# Design review: a minibinder for a Frankia bacteriocin biosynthesis protein

Target, a thiopeptide-type bacteriocin biosynthesis protein from Frankia, or possibly one domain of it: DGQYDTTTDRPHALLTDGVRWTADIYEPEVHAFGGPASMNAAHELFHHDSNHLLSFLATNPTNRREHSLVLCTALMRTAGLDFNEQGDVWARIAEQRSVFANPPSDPQVWASFTGDVHRLLVGEARADLLGSWLDAFEDAGGTLRKLREEGQLTRWIRAIIALHVIFHWNRLGLPARAQAILATAARQAVLGPAHHLDRLRPDHPRLLRSGSAL

Starting binder, 94 residues: GGRRPIFVRIRAYNEETDELLVQIDIEIDVDEDGRDVIIRVERQNYSDDPNFADPKVDIIQELDEDGDLVVRIRVELPNGNEFEHTLTIRLRRR

In silico complex, binder last:
């Protein structure tokens, strides 16, 4: 699977009196993670997450999903997302994974699972994550928040975070079906049952005039 | 296959004050065969001058003889300043 290869014939300003023009082209992966500065932050998170996952998975854990929810929620919170915005991230992931989803089974089992997920997302259930693993997700979230405030992101922050969660789940070894089920449960836990996916936004940022940092 | 959008950000600044006047964000989303091309354009006008209208953006896309996608972007400011940028996107890599 190759990446696109682009060439620029020549940027050409037909009339330039008093105006300076720039054109920046971002490769697909760089744009997917929100631009060059955000891609650098993503590489830092990938590095730290992979290191911690190697140690974690060597213990044959039974709580991979619980740990991942705590880490991803920390990323979302430090990125400045409120609870409903976090729900939108879960909805985006559920939509991206919907082809892998099976219908929920026993409604009582599903309700119990969704309740457990809700307790993790609101911090009522304990996950004994320590130290630098959680710090890595919090640092990444803080960086994303800063980049959004500076107007540097090329995509909605929620779309960037959704991609981070998927990549984290891939590193964690969760199969696509498990990802779909978990994202659906998280969406329901936050936004309620049967939330409609038409709230998904284009992956292109809407830039409000903010007097952003230069 | 996954989608592989390419992103282009074009900006125009007042040369003297370094004030950002406009930003044009262009997302080019192309499937592997070049058959499904979606180009999304967003224009932002940052000028404080109420008479400085939104920029005019023209985009032309076509396949060349080699099967590559050629995207020609022209941006025109209300004062007549124009910018042209051409991309050639290789659709199949081996």

## The site

Binder strand 1 pairs backbone to backbone with the target's Arg20 to Tyr26. Strand 6 follows the target's N-terminal stretch, while strand 3 touches its His204, Arg206 and Leu207. Every binding verdict here comes from scoring predicted structures, so neither shapes nor outcomes are measured.

Each variant is compared with its parent, the best design so far. Mutations are always in the binder, and the residues they contact belong to the target.

## Strand 6 and the target's N-terminal stretch

The first variant combines Glu42Asn, Tyr46Phe and His85Leu. Glu42 on strand 3 touches target His204 and Arg206, loop residue Tyr46 grazes Leu207, and His85 on strand 6 rests on Pro11, Ala23 and Ile25. The predicted effect is much stronger binding, and this becomes the parent. The binder repositions: Asn42 lies against target Phe46 and hydrogen-bonds to Arg171, Leu85 meets Thr8, and binder Phe46 brushes Asn170. Strand 3's new seat on the target's helices may explain the gain, though no single mutation can claim it.

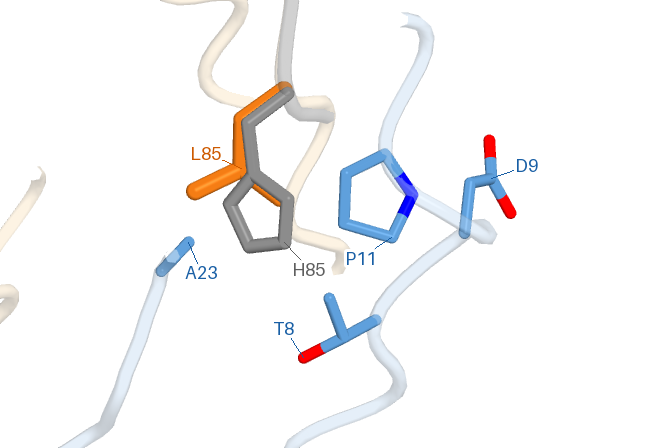
His85Leu near target Thr8, Pro11 and Ala23, with the old binder overlaid on the new pose, the old side chain gray, the new one orange and target residues blue. Each close-up shows one of several predicted models, with close polar atoms joined by dashes; the discussion ignores those that don't recur across predictions.

Leu85His, Thr88Tyr and Arg90Tyr come next. Leu85 touches target Thr8, while Thr88 and Arg90 make backbone hydrogen bonds with Thr7 and Asp5. Predicted binding deteriorates, so the parent stays. His85 contacts Ala23, but neither tyrosine holds the target steadily, suggesting that this end of the strand pairing frays.

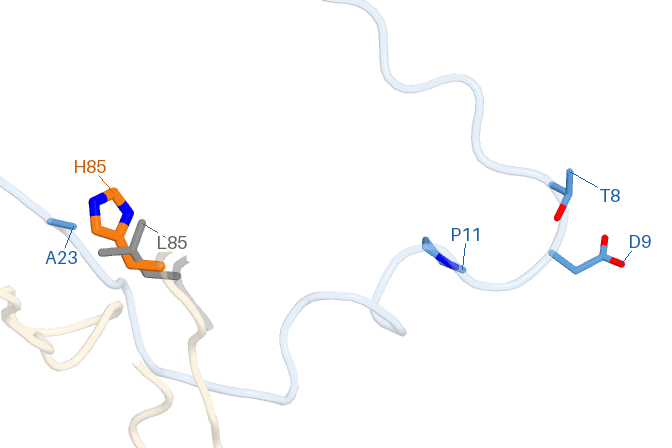
Leu85His beside target Thr8, Pro11 and Ala23.

Val75Arg, Leu85Phe and Thr86Ser alter residues that touch target Trp21, Thr8 and Asp9, respectively. The modelled hold is neither tighter nor looser, and nothing carries forward. Arg75 still lies on Trp21, Phe85 finds Ala23, and Ser86 keeps the backbone bond to Asp9. These positions appear to tolerate some variety.

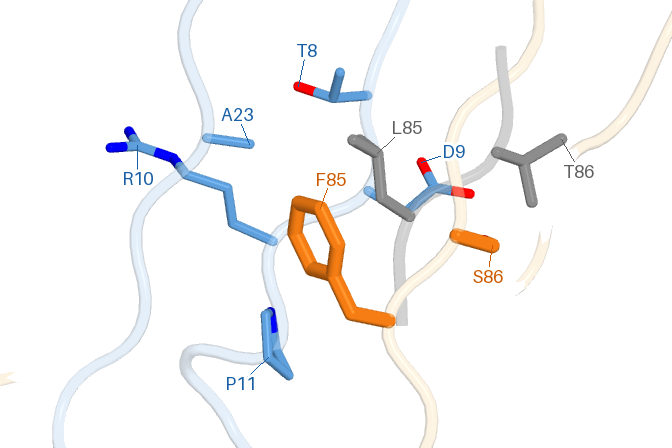
Leu85Phe and Thr86Ser near target Thr8, Asp9 and Ala23.

## The binder's N-terminus and strand 3

Gly2His changes a loop residue with no stable target contact. Binding is expected to get neither stronger nor weaker, and the parent stands. The histidine finds no lasting partner either, which probably explains the indifference.

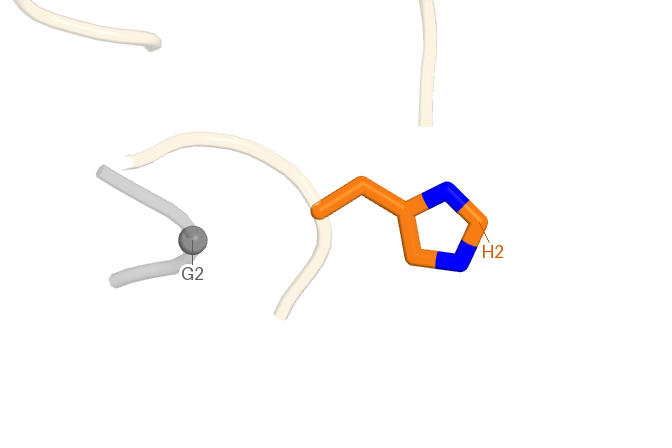
Gly2His, with no target residue close enough to draw.

Val41Ile lengthens a strand 3 residue whose backbone hydrogen-bonds to target His47. Computed binding improves, making this the parent. Ile41 adds a bond between the two backbones at His47 and packs against Ser50. The extra methylene plausibly fills space against the helix while preserving the β-branching that suits a strand.

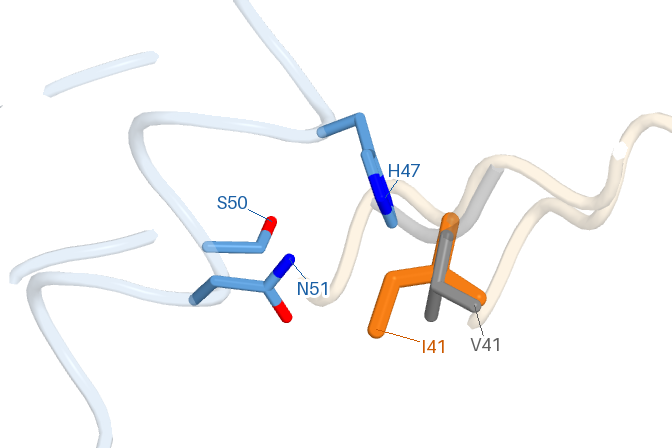
Val41Ile beside target His47, Ser50 and Asn51.

## Strand 1 and the surrounding contacts

Arg9Val, Arg11Lys and Ile89Lys are tried together. Both arginines belong to the strand 1 pairing, and Arg9 also lies on target Tyr26 and forms a salt bridge with Glu29. Ile89 rests on Tyr4. The predicted hold is far looser, and the variant is dropped. The pose moves, with backbone bonds at positions 9 and 11 intact, but valine cannot form the salt bridge and Lys89 leaves Tyr4. Either loss could contribute.

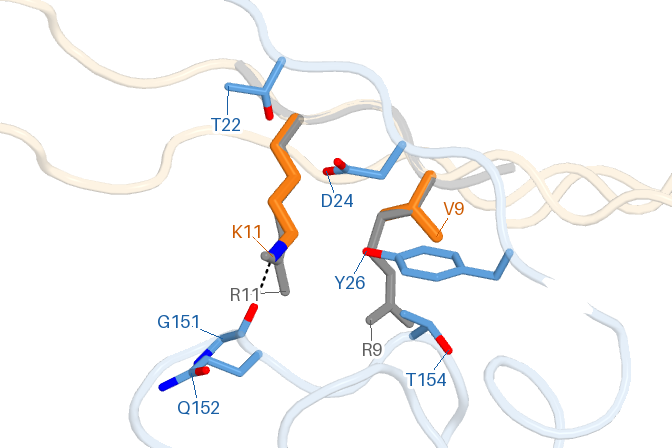
Arg9Val and Arg11Lys near target Thr22, Asp24 and Tyr26.

The next variant carries Glu15Lys, Gln44Ser and Arg92Lys. Loop residue Glu15 touches target Gly18 and Val19, Gln44 on strand 3 packs against Phe167 and hydrogen-bonds to Asn170, and Arg92 skims the N-terminus. The computed effect is much weaker binding, so the parent remains. In a shifted pose, Lys15 keeps its contacts despite the charge reversal, while Ser44 and Lys92 have no steady partners. Serine may be too short to replace glutamine's amide.

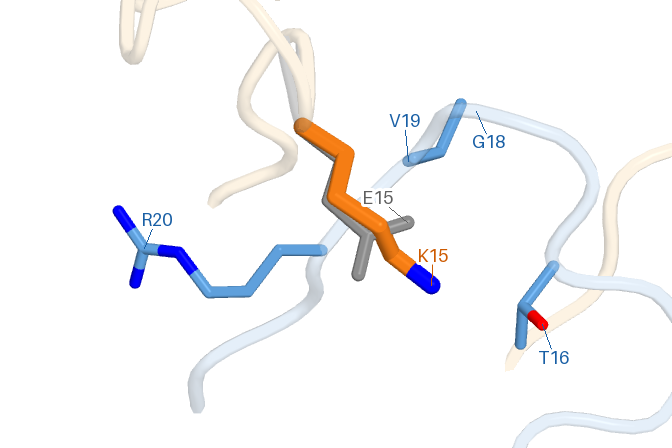
Glu15Lys beside target Gly18, Val19 and Arg20.

Phe7Gly accompanies Gln44Trp and Asn45Tyr. Phe7 on strand 1 sits against target Tyr26, Pro28 and His43, while Gln44 and Asn45 both hydrogen-bond to Asn170. Predicted binding deteriorates sharply, and all three are discarded. The binder moves: Gly7 retains only its backbone bond, Trp44 still touches Asn170, and Tyr45 turns to Leu214. Losing both the ring's packing and Asn45's bonds is a plausible cause.

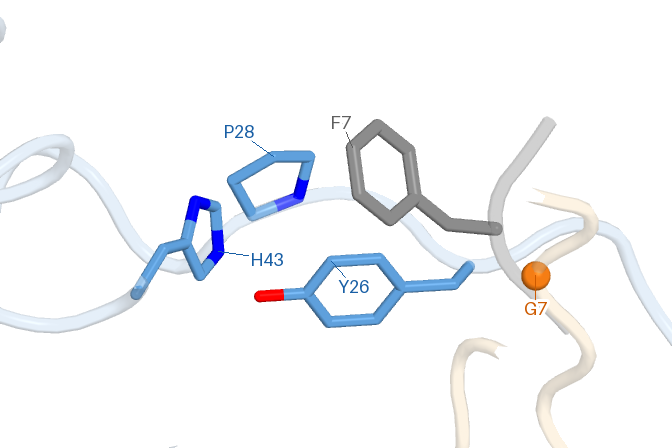
Phe7Gly beside target Tyr26, Pro28 and His43.

Arg4Leu, Val30Ile and Arg40Thr follow. Arg4 in the opening loop brushes target Tyr4, which Val30 on strand 2 also contacts. Arg40 on strand 3 hydrogen-bonds to target Asn40, lies along His43 and His47, and forms a salt bridge with Glu44. The modelled grip is much looser, leaving the parent in place. As the pose changes, Leu4 gains Pro28 and Ala32 and Ile30 stays on Tyr4, but Thr40 touches only Arg206. The new loop contacts apparently cannot replace arginine's reach and charge.

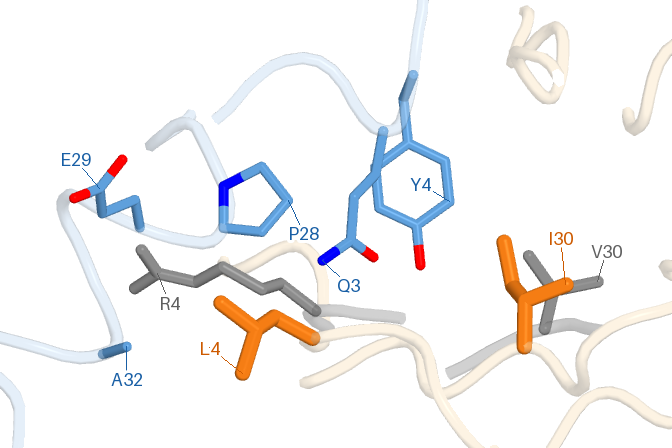
Arg4Leu and Val30Ile near target Tyr4, Pro28 and Ala32.

Phe7Val is combined with Tyr13Phe and Thr86Lys. Phe7 bridges target Tyr26, Pro28 and His43, Tyr13 pairs with Arg20, and Thr86 pairs with Asp9. Binding is expected to get much weaker, and the variant is set aside. The binder shifts, Phe13 keeps its pairing, and Lys86 trades a backbone bond for a salt bridge to Asp9. Val7 reaches only Tyr26, suggesting it is too small for the site.

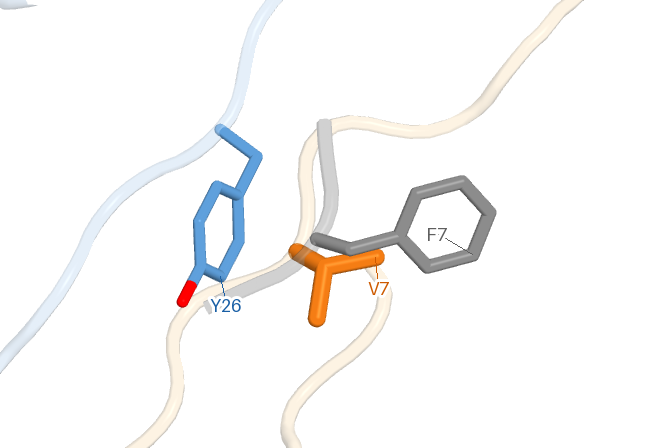
Phe7Val beside target Tyr26.

Phe7Ile, Arg40Met and Arg92His replace the ring at target Tyr26, the salt bridge partner of target Glu44, and a barely engaged tail residue. Computed binding falls steeply, so the parent is kept. In the altered pose, His92 gains hydrogen bonds to Gln3 and Asp5, but Ile7 touches only Tyr26 and Met40 loses steady contact. Methionine offers length without charge, which may not suit this polar helix face.

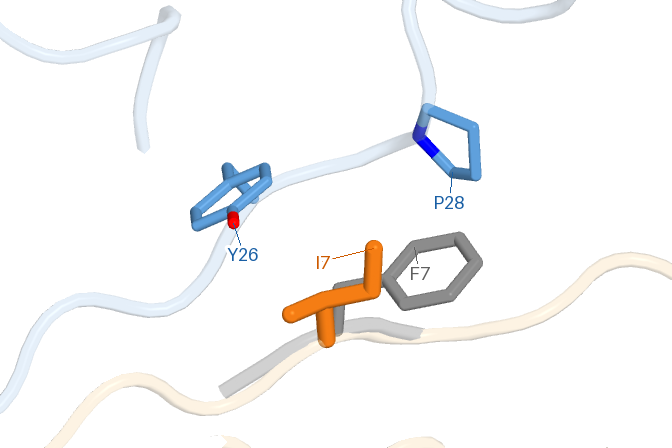
Phe7Ile beside target Tyr26 and Pro28.

Pro5Ala, Arg9Tyr and Gln44Ser come together. Loop residue Pro5 has no regular partner, Arg9 contacts target Asp24, Tyr26 and Glu29, and Gln44 holds Phe167 and Asn170. The predicted hold is far looser, and none is retained. The pose shifts, Ala5 makes only glancing contacts, Tyr9 keeps Asp24 alone, and Ser44 again disengages. Losses at either 9 or 44 could be responsible.

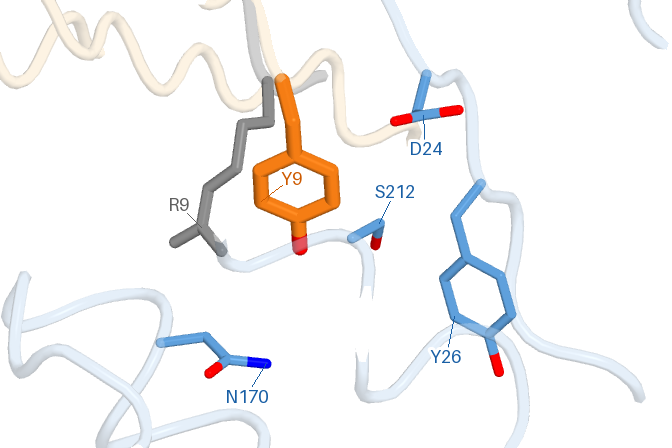
Arg9Tyr near target Asp24, Tyr26 and Asn170.

## Strand 3 and the target's helices

Asn14Gln, Asn42Gln and Gln44Trp each enlarge a side chain. Asn14 skims target Gly18, Asn42 contacts Phe46 and Arg171, and Gln44 contacts Phe167 and Asn170. The predicted effect is much weaker binding, and the parent stays. No reliable pose emerges, so contacts cannot explain the result.

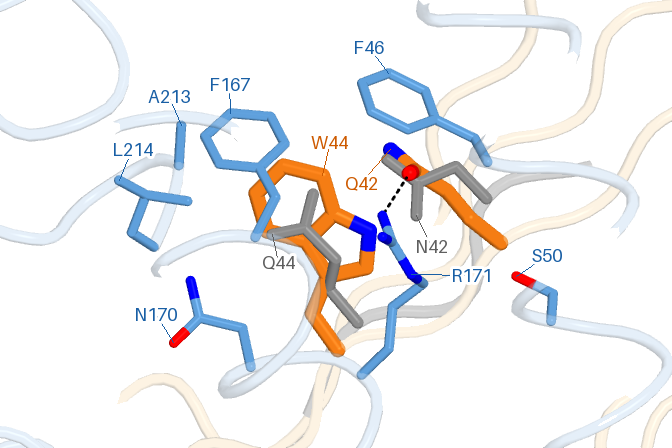
Asn42Gln and Gln44Trp near target Phe46, Asn170 and Arg171.

Phe7Met and Arg40Met, both at residues touching target His43, join Glu84Phe, where strand 6 pairs with His12 and touches Leu14. Modelled binding deteriorates greatly, and the variant is dropped. The binder moves, Met7 keeps only Tyr26, Met40 detaches, and Phe84 stays on Leu14 without the backbone bond. A flexible chain seems a poor substitute for the ring, though the other losses may matter as much.

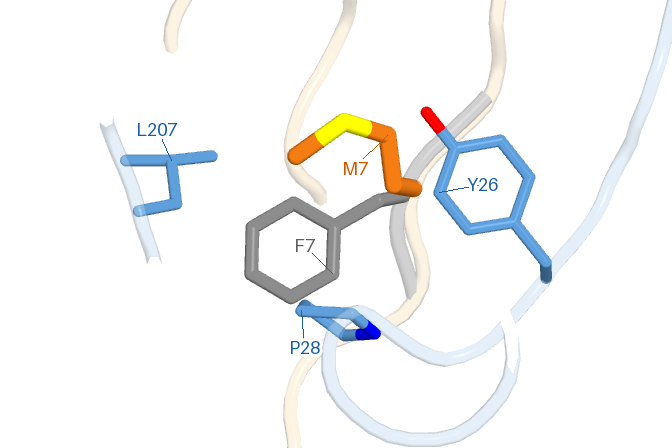
Phe7Met near target Tyr26, Pro28 and Leu207.

Arg43Val, Val75Leu and Thr88Ile are tested next. Arg43 touches target Leu54 and bonds through its backbone to Ser50, Val75 on strand 5 rests on Trp21, and Thr88 pairs with Thr7. The computed hold is tighter, and this becomes the parent. Val43 packs against both Ser50 and Leu54, Leu75 stays on Trp21, and Ile88 loses steady contact. Binder Asp54 newly reaches Leu57 and Ala58. Compact valine may let the sheet settle against the helix, although its contribution is not isolated.

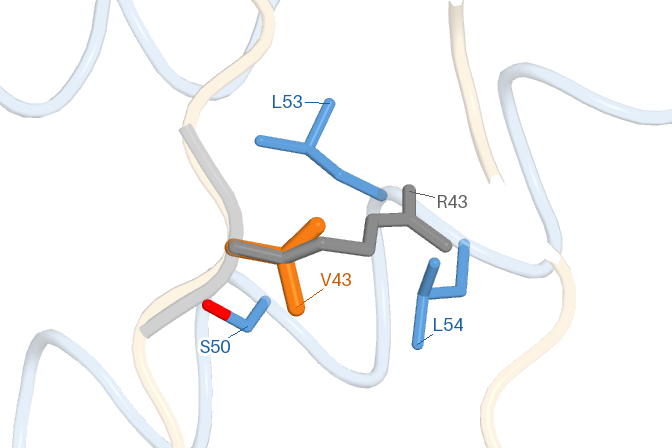
Arg43Val beside target Ser50, Leu53 and Leu54.

Gln44Trp, alone this time, replaces the amide that hydrogen-bonds to target Asn170. Binding is predicted to get much weaker, so the parent stands. Trp44 touches Ala213 instead, the pose shifts, and binder Phe7 loses Pro28 and His43. The bulky indole probably cannot fit as glutamine does, consistent with the earlier tryptophan variants.

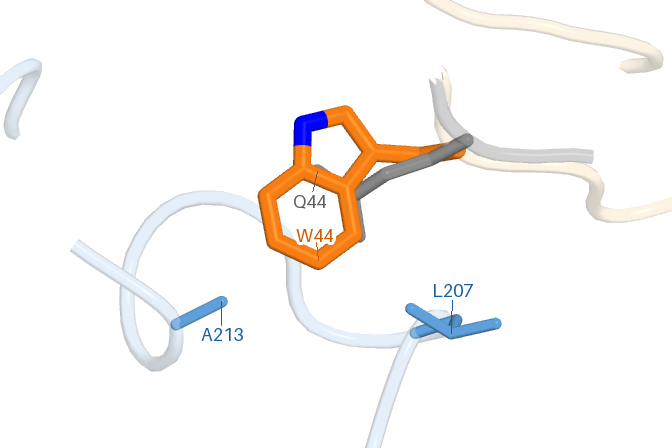
Gln44Trp near target Leu207 and Ala213.

## The assembled interface

The best design carries Val41Ile, Glu42Asn, Arg43Val, Tyr46Phe, Val75Leu, His85Leu and Thr88Ile. Its interface is confidently modelled, and its predicted binding far exceeds that of the starting binder.

Final sequence: GGRRPIFVRIRAYNEETDELLVQIDIEIDVDEDGRDVIIRINVQNFSDDPNFADPKVDIIQELDEDGDLVVRIRLELPNGNEFELTLIIRLRRR

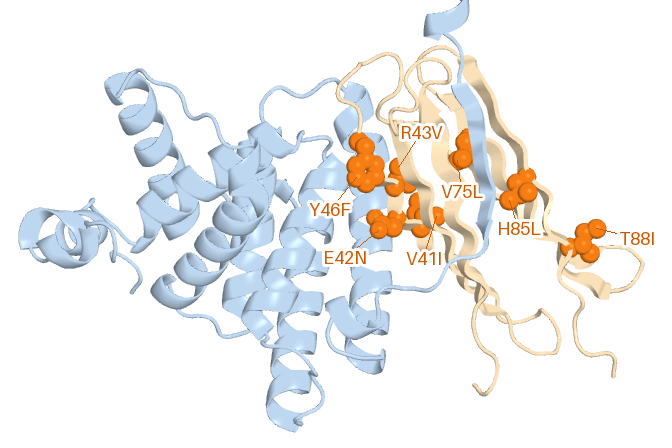
The final complex, with the target pale blue, the binder pale orange and side chains that differ from the start as orange spheres.

## What this target wants

The predictions favor a binder that pairs strand 1 with the target's Arg20 to Tyr26 edge and lays strand 3 across its helices. On strand 1, they favor aromatic Phe7 against target Tyr26, Pro28 and His43, and long Arg9 over Tyr26. Hydrophobic binder residues Ile10, Leu75, Leu77 and Phe83 cover target Trp21.

On strand 3, the favored pattern is positively charged Arg40 for target Glu44, branched hydrophobic Ile41 and Val43 near Ser50 and Leu54, and amides at 42, 44 and 45 for Asn170 and Arg171.

The models argue most directly against tryptophan at binder position 44. Serine there, nonaromatic residues at 7, and neutral residues at 9 or 40 also accompany large predicted losses, though always alongside other mutations. New contacts from the binder's tails do not make up for disturbing these central positions.